# Reading a minibinder's interface with a YqgE/AlgH protein

The target is a YqgE/AlgH family protein from Bacteroidota, possibly a single domain of it.

Target sequence: MKAGQFIHASSLLDDSIFEKAVIFITEYNAKGAMGFIVNRQFPRGLTELEEFRHGLPFPLYEGGPVDQEHLFFVHQRPDLVPGGTPVTEKLYYGGDFKTAVAQINKRVLTGQDIKIFIGYCGWDQGELEAEIAEGSWTVTDSEVLFT

Starting design, a 71-residue minibinder: RKYITVGEHLLLYGKYMKILKEYFSDEEIKKARQELKEFLKEVAAEVNNGKLTVEEAYDEVYKFVEELIAQ

Modelled complex:
């Protein structure tokens, strides 16, 4: 298991808040893990937020239960969005969000380049490993965040 | 730590769903399940905002479930 991989909720998590969740893992180390649910599109888009009401529509995703008052993002255009933390050779977590939104509004950054999340998922040391060992999650490495 | 982990959400959910299933019919449990899921989100936000510790959040979930059963 490493950053850049996906985990899929098994049927053991059916009916829970993580039922059928597919999570992209952005951090995986000795202190724990962090990731975003990528298969739960939020019913409202970016322009339904007051700050962004004059821009272009853009999808938001329900990333997880932690810090749902803030937006987070993952992208593959470090040439267009500065300040991100590397997740893989191509993918970055975070950076200058105002710049990212400006690039969206210029139509040079698209849904093929960036996903925006409300909240995130977190694990403490050893928790994700134990959950995988118990069969709660299946790890996959054949998926991509952007096509 | 200032948030509830995925593991803690799953533990609390599983523990209290087992208890709720002893008190609610198959029809009633659907509403109770949704209420528990929403309350877990609420306490997670309060931990995140610093209004509750993780331990206090556990106590709040316990009280919530007791009140839900007492209806």
């Amino acid at each position: 298991m490493k950053a850049g991989q996906f985990i899929h909720a098994s049927s053991l998590l059916d009916d829970s808040i993580f039922e059928k969740a597919v999570i992209f893992i952005t951090e995986y180390n000795a202190k724990g893990a962090m990731g975003f649910i990528v298969n739960r599109q939020f019913p409202r888009g970016l322009t339904e937020l007051e700050e962004f009401r004059h821009g272009l529509p853009f999808p938001l995703y329900e990333g997880g239960p932690v810090d749902q008052e803030h937006l987070f993002f993952v992208h593959q255009r470090p040439d267009l969005v500065p300040g991100g933390t590397p997740v893989t050779e191509k993918l970055y977590y975070g950076g200058d969000f105002k710049t990212a939104v400006a690039q969206i509004n210029k139509r040079v950054l698209t849904g093929q380049d960036i996903k925006i999340f409300i909240g995130y998922c977190g694990w403490d040391q050893g928790e994700l490993e134990a959950e995988i060992a118990e069969g709660s999650w299946t790890v996959t490495d054949s998926e991509v965040l952007f096509t | 730590r200032k948030y509830i982990t995925v593991g803690e959400h799953l533990l609390l959910y599983g523990k209290y769903m087992k208890i709720l299933k002893e008190y609610f019919s198959d029809e009633e449990i659907k509403k109770a399940r949704q209420e528990l899921k929403e309350f877990l989100k609420e306490v997670a936000a309060e931990v995140n905002n610093g209004k509750l510790t993780v331990e206090e959040a556990y106590d709040e979930v316990y009280k919530f479930v007791e009140e839900l059963i007492a209806q």

The structures and outcomes here are all computed, with no affinity measurement behind them.

The binder's opening loop lies beside target residues G122 to E127, with binder R1 forming a salt bridge to D124. In the binder's first helix, V6, H9 and L10 gather around target F18, and V6 makes a backbone hydrogen bond with target G122. From the second helix, binder R33 and K37 reach target D15, while binder N48 meets target D67.

Each trial makes one substitution in the binder and is compared with the parent, the best design so far.

## The first helix and the target loop from L12 to F18

Problem: What happens if leucine replaces the binder's tyrosine, in Y13L?

Solution: The variant ranks far lower, and the starting design remains the parent. Binder Y13 rests against target D15 and S16 and hydrogen-bonds to the D15 backbone. With leucine, no reliable binding arrangement emerges. Both the ring and the hydroxyl are gone, so this trial cannot say which matters.

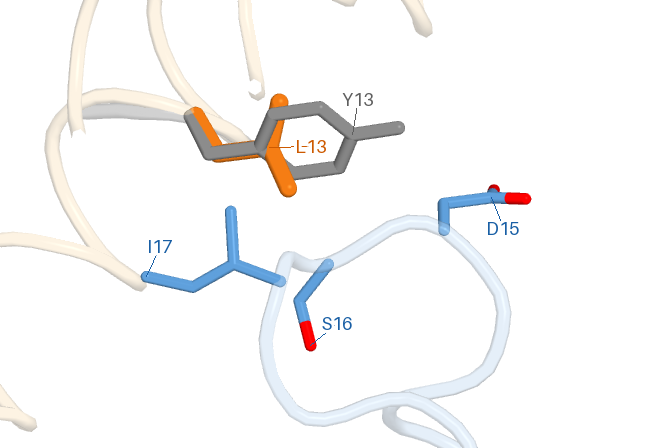
Y13L beside target D15, S16 and I17, with the old side chain in gray, the new one in orange and target residues in blue. These views use one predicted model apiece and draw its polar contacts as dashes; the description keeps to bonds found in a majority of the models.

Problem: How does the neighboring position respond to G14Y?

Solution: This substitution is predicted to be advantageous and is carried forward. Binder G14 has no lasting contact with the target, whereas Y14 hydrogen-bonds to the backbone of target L12 and D14 and lies against S16. Binder T5 also gains contact with target G122. Tyrosine seems long enough to reach polar backbone groups that glycine leaves unused.

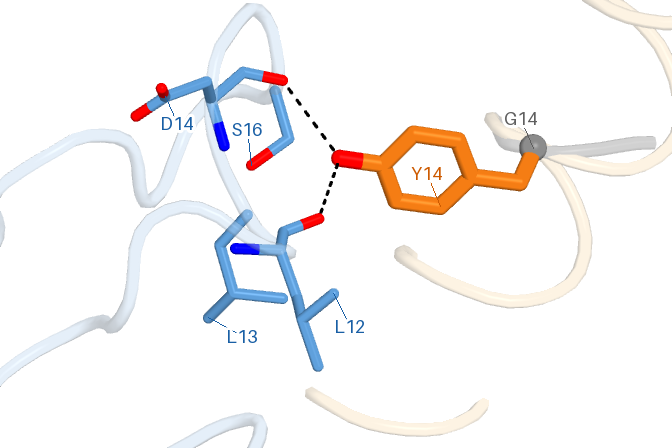
G14Y with target L12, L13, D14 and S16.

Problem: With Y14 in place, what does Y13V do?

Solution: It is expected to be a much weaker binder than the parent. The tyrosine's contacts with target D15 and S16 give way to an uncertain placement of the binder. Valine, like leucine, lacks a broad flat face, and its branching close to the backbone also suits helices poorly.

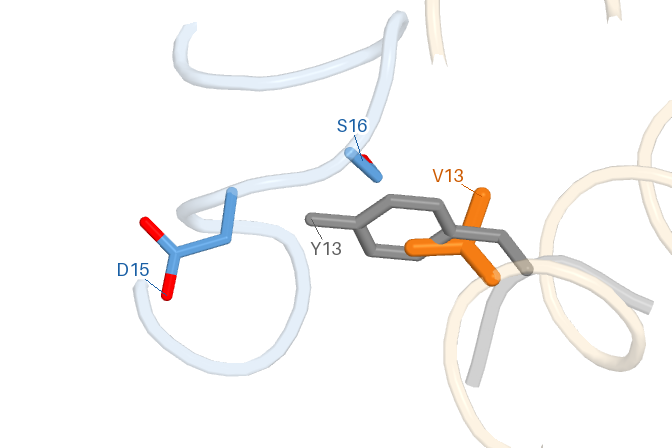
Y13V with target D15 and S16.

Problem: What follows from placing an acid in the first helix, with L10E?

Solution: The change is computed to be strongly unfavorable. Binder L10 nestles against target L13 and F18, while the glutamate variant has no dependable docked structure. A charge is probably costly to bury against these two hydrophobic side chains.

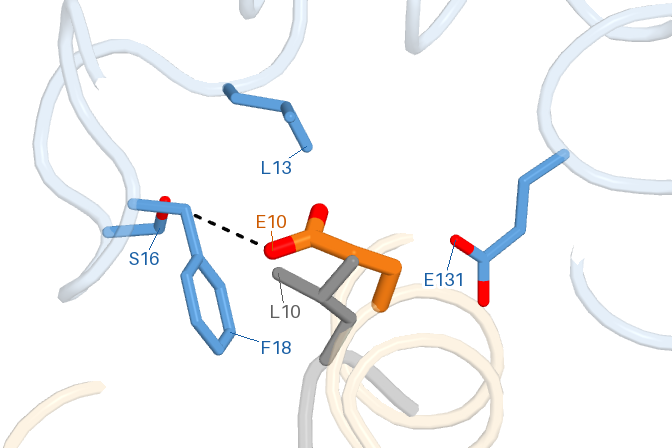
L10E with target L13, S16, F18 and E131.

Problem: How does a different ring, Y14H, compare at position 14?

Solution: Y14H ranks lower, so tyrosine stays. Binder H14 only grazes target L12 and L13, without the tyrosine's backbone hydrogen bonds or its packing on target S16. Histidine can form hydrogen bonds too, but it is probably too short to make these.

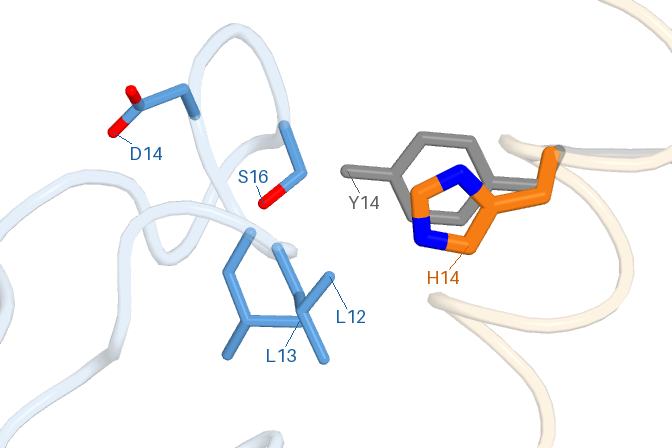
Y14H with target L12, L13, D14 and S16.

Problem: What about histidine at position 10, in L10H?

Solution: The prediction is that it is severely damaging. Leucine's fit against target L13 and F18 is replaced by a complex too uncertain to interpret. Histidine is usually neutral, which suggests that even an uncharged polar group can be a poor match here.

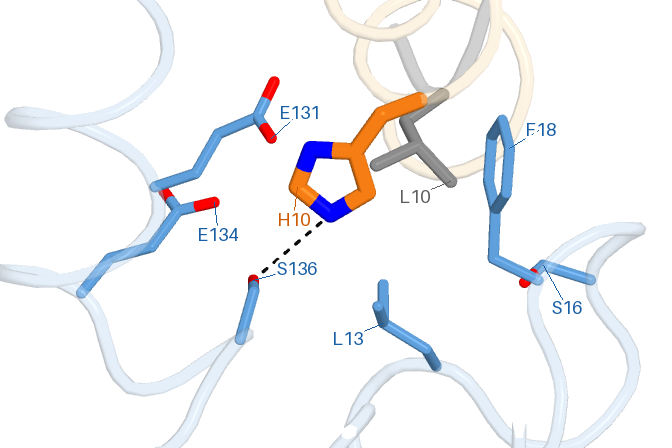
L10H with target L13, S16, F18, E131, E134 and S136.

Problem: The target has acidic residues near this site, so how does L10R fare?

Solution: The arginine variant ranks far below the parent. It finds no convincing position on the target, so no salt bridge can be credited to it. Any attraction to the acids apparently fails to repay the loss of leucine's packing on target L13 and F18.

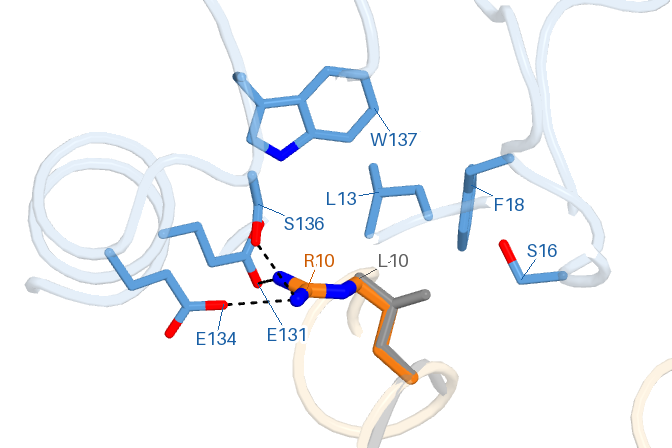
L10R with target L13, S16, F18, E131, E134, S136 and W137.

Problem: And the other long, basic side chain, L10K?

Solution: A much weaker binder is expected. Where leucine sits on target L13 and F18, lysine leaves the docking unresolved. Its flexible chain is partly hydrophobic, but is presumably a poor stand-in for leucine's compact, branched shape.

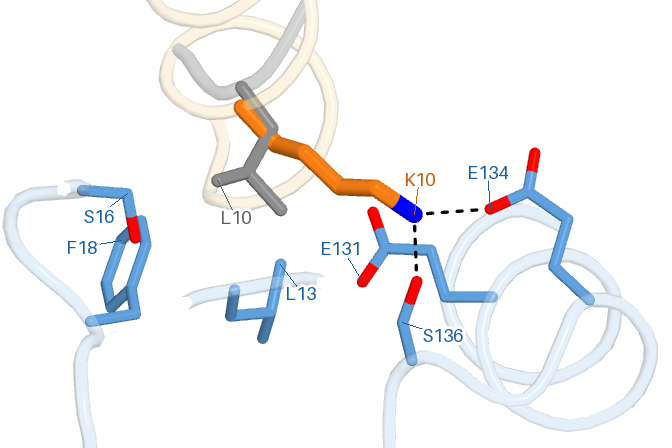
L10K with target L13, S16, F18, E131, E134 and S136.

## The start of the binder and the target's acidic helix

Problem: What is the effect of T5E, in the binder's opening loop?

Solution: T5E is computed to be highly unfavorable. Binder T5 touches target G122, W123, D124 and E127, and hydrogen-bonds to E127. The glutamate variant cannot be placed with confidence. A likely cause is the negative charge introduced beside two target acids, in place of a hydrogen-bond donor.

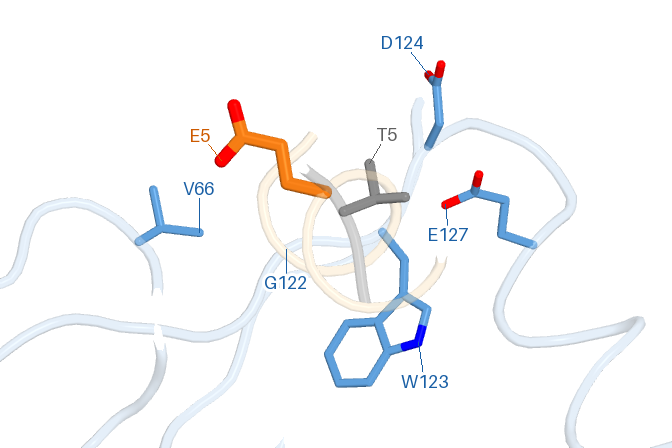
T5E, laid onto the parent's pose, with target V66, G122, W123, D124 and E127.

Problem: How does a positive charge near target E127 and E131 behave, in G7K?

Solution: This variant ranks much lower. Binder G7 hydrogen-bonds through its backbone to target E131, and with lysine there is no trustworthy model of the complex. The close backbone approach may leave little room for a side chain, whatever its charge.

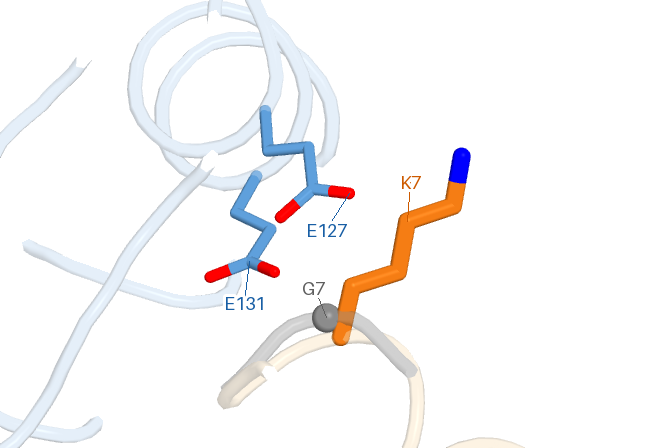
G7K with target E127 and E131.

## Back along the first helix

Problem: What happens when Y13F removes just the hydroxyl?

Solution: Y13F is predicted to be highly advantageous and joins G14Y in the parent. Binder F13 still lies against target D15 and S16, though the hydrogen bond to the D15 backbone is gone. Taken with leucine and valine, this suggests that the aromatic ring is what the position needs. The contacts alone do not explain the size of the gain.

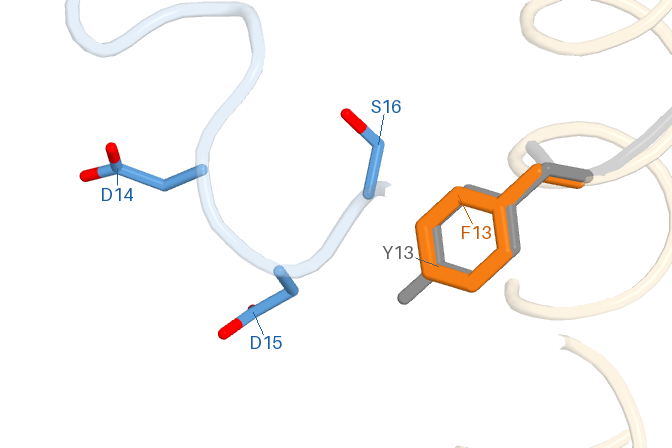
Y13F with target D14, D15 and S16.

Problem: What does L10K do now that the parent carries F13?

Solution: Again it ranks far lower, though this time the contacts can be read. Binder K10 keeps leucine's contact with target L13, forms a salt bridge to target E134 and hydrogen-bonds to target S136, but it loses target F18. The new polar contacts appear to be worth less than the hydrophobic packing they replace.

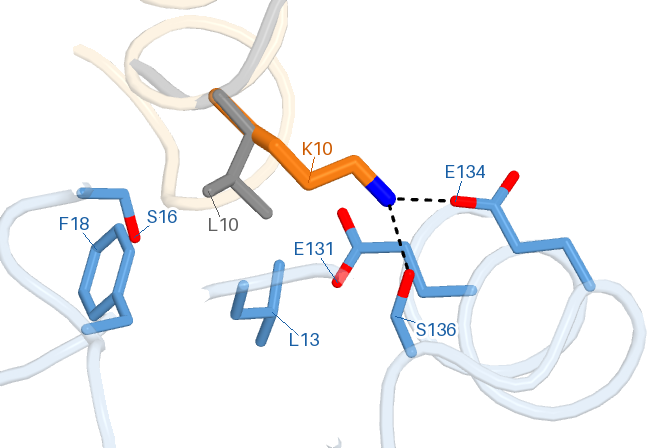
L10K with target L13, S16, F18, E131, E134 and S136.

Problem: What comes of shortening the preceding residue, with H9S?

Solution: The serine variant is expected to bind much more weakly. Binder H9 bridges target I17, F18 and P65, tying together two loops, whereas S9 yields no settled arrangement. Serine is probably too small to fill that space.

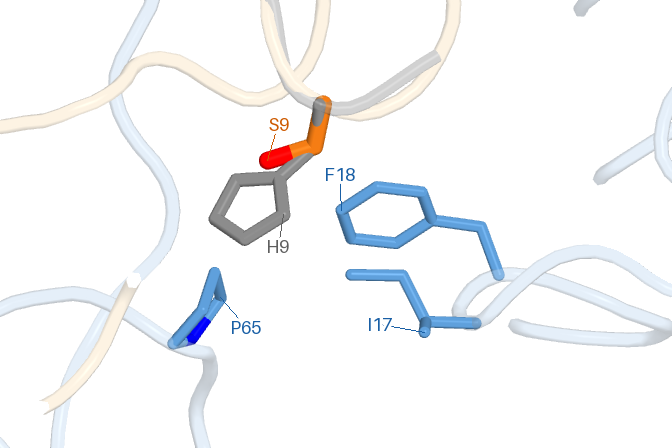
H9S with target I17, F18 and P65.

## Contacts from both helices

Problem: In the second helix, what does R33A change?

Solution: It is predicted to be very damaging. Binder R33 leans on target D15, while alanine makes no steady contact. Elsewhere, binder K37 gains target S16, binder N48 moves from target D67 to P65 and V66, and binder E8 is no longer close to target E127. The interface seems to shift, so arginine may help position the helix, perhaps aided by its charge near D15.

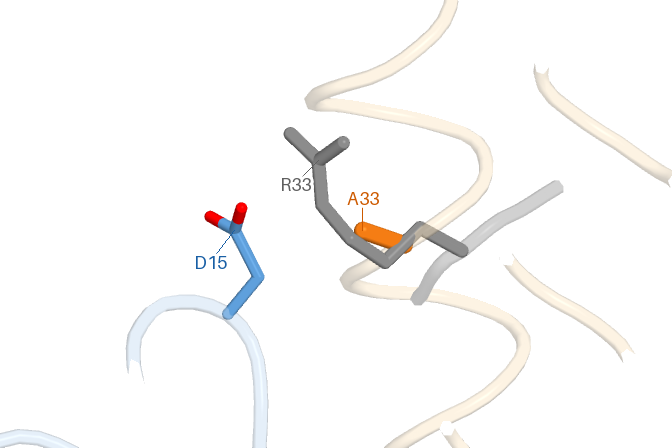
R33A with target D15.

Problem: How does a smaller, uncharged residue serve in the first helix, with L10T?

Solution: Threonine is computed to be markedly unfavorable. Leucine's packing on target L13 and F18 gives way to another uncertain complex. Every replacement tried here is more polar than leucine, which points to a need for hydrophobic bulk.

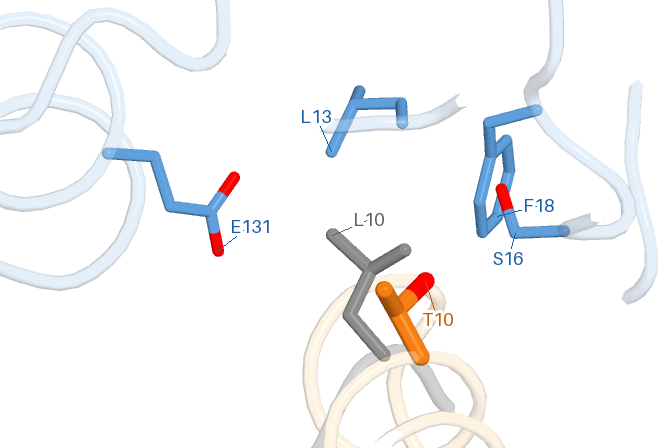
L10T, laid onto the parent's pose, with target L13, S16, F18 and E131.

Problem: What does N48H do toward the end of the second helix?

Solution: It is predicted to be tolerated, ranking about level with the parent, and is not carried forward. Binder N48 packs against target D67 and hydrogen-bonds to its backbone; H48 also packs against and hydrogen-bonds to D67. Binder K37 adds packing on target D15, and binder N49 a hydrogen bond to target E69, without a net gain. Either polar residue seems adequate.

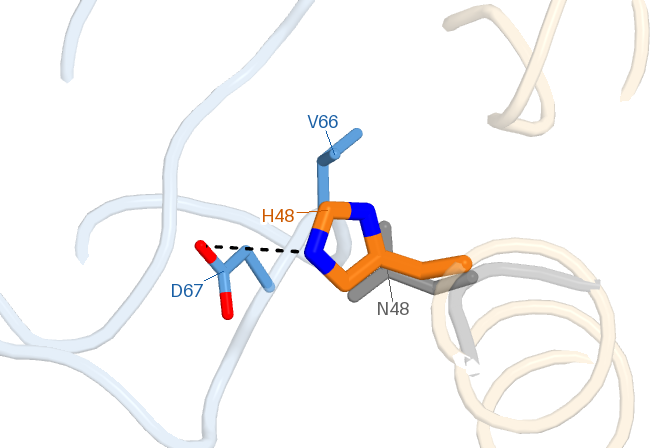
N48H with target V66 and D67.

## The interface as a whole

The best design is Y13F/G14Y, which ranks far higher than the start and has a confidently predicted interface.

Final sequence: RKYITVGEHLLLFYKYMKILKEYFSDEEIKKARQELKEFLKEVAAEVNNGKLTVEEAYDEVYKFVEELIAQ

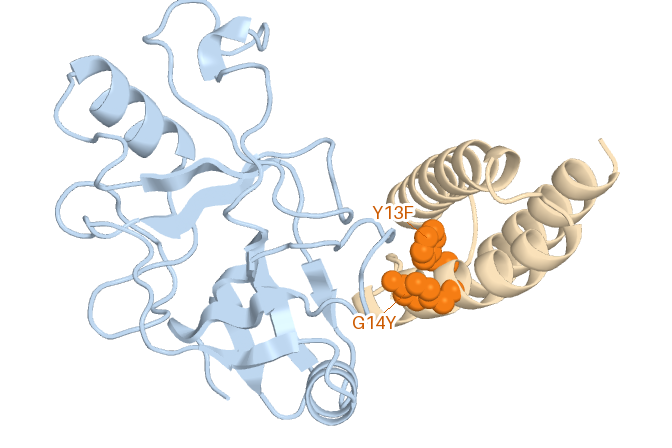
The final complex, with the target in pale blue, the binder in pale orange and the side chains that differ from the start as orange spheres.

The predictions favor a binder that covers target F18 and its neighbors, with hydrophobic leucine at position 10 and a ring-sized residue such as histidine at 9. Along the target's L12 to S16 loop, they favor phenylalanine at binder position 13 for packing and tyrosine at 14 for reaching the backbone. They also favor keeping binder T5 and G7 by the target's acidic helix and binder R33 against target D15, while position 48 accepts asparagine or histidine.

The changes they disfavor are polar or charged residues at 10, aliphatic ones at 13, shorter side chains at 9, 14 or 33, an acid at 5 and lysine at 7. Although this face of the target is rich in acids, neither position where a positive charge was added is predicted to benefit from it.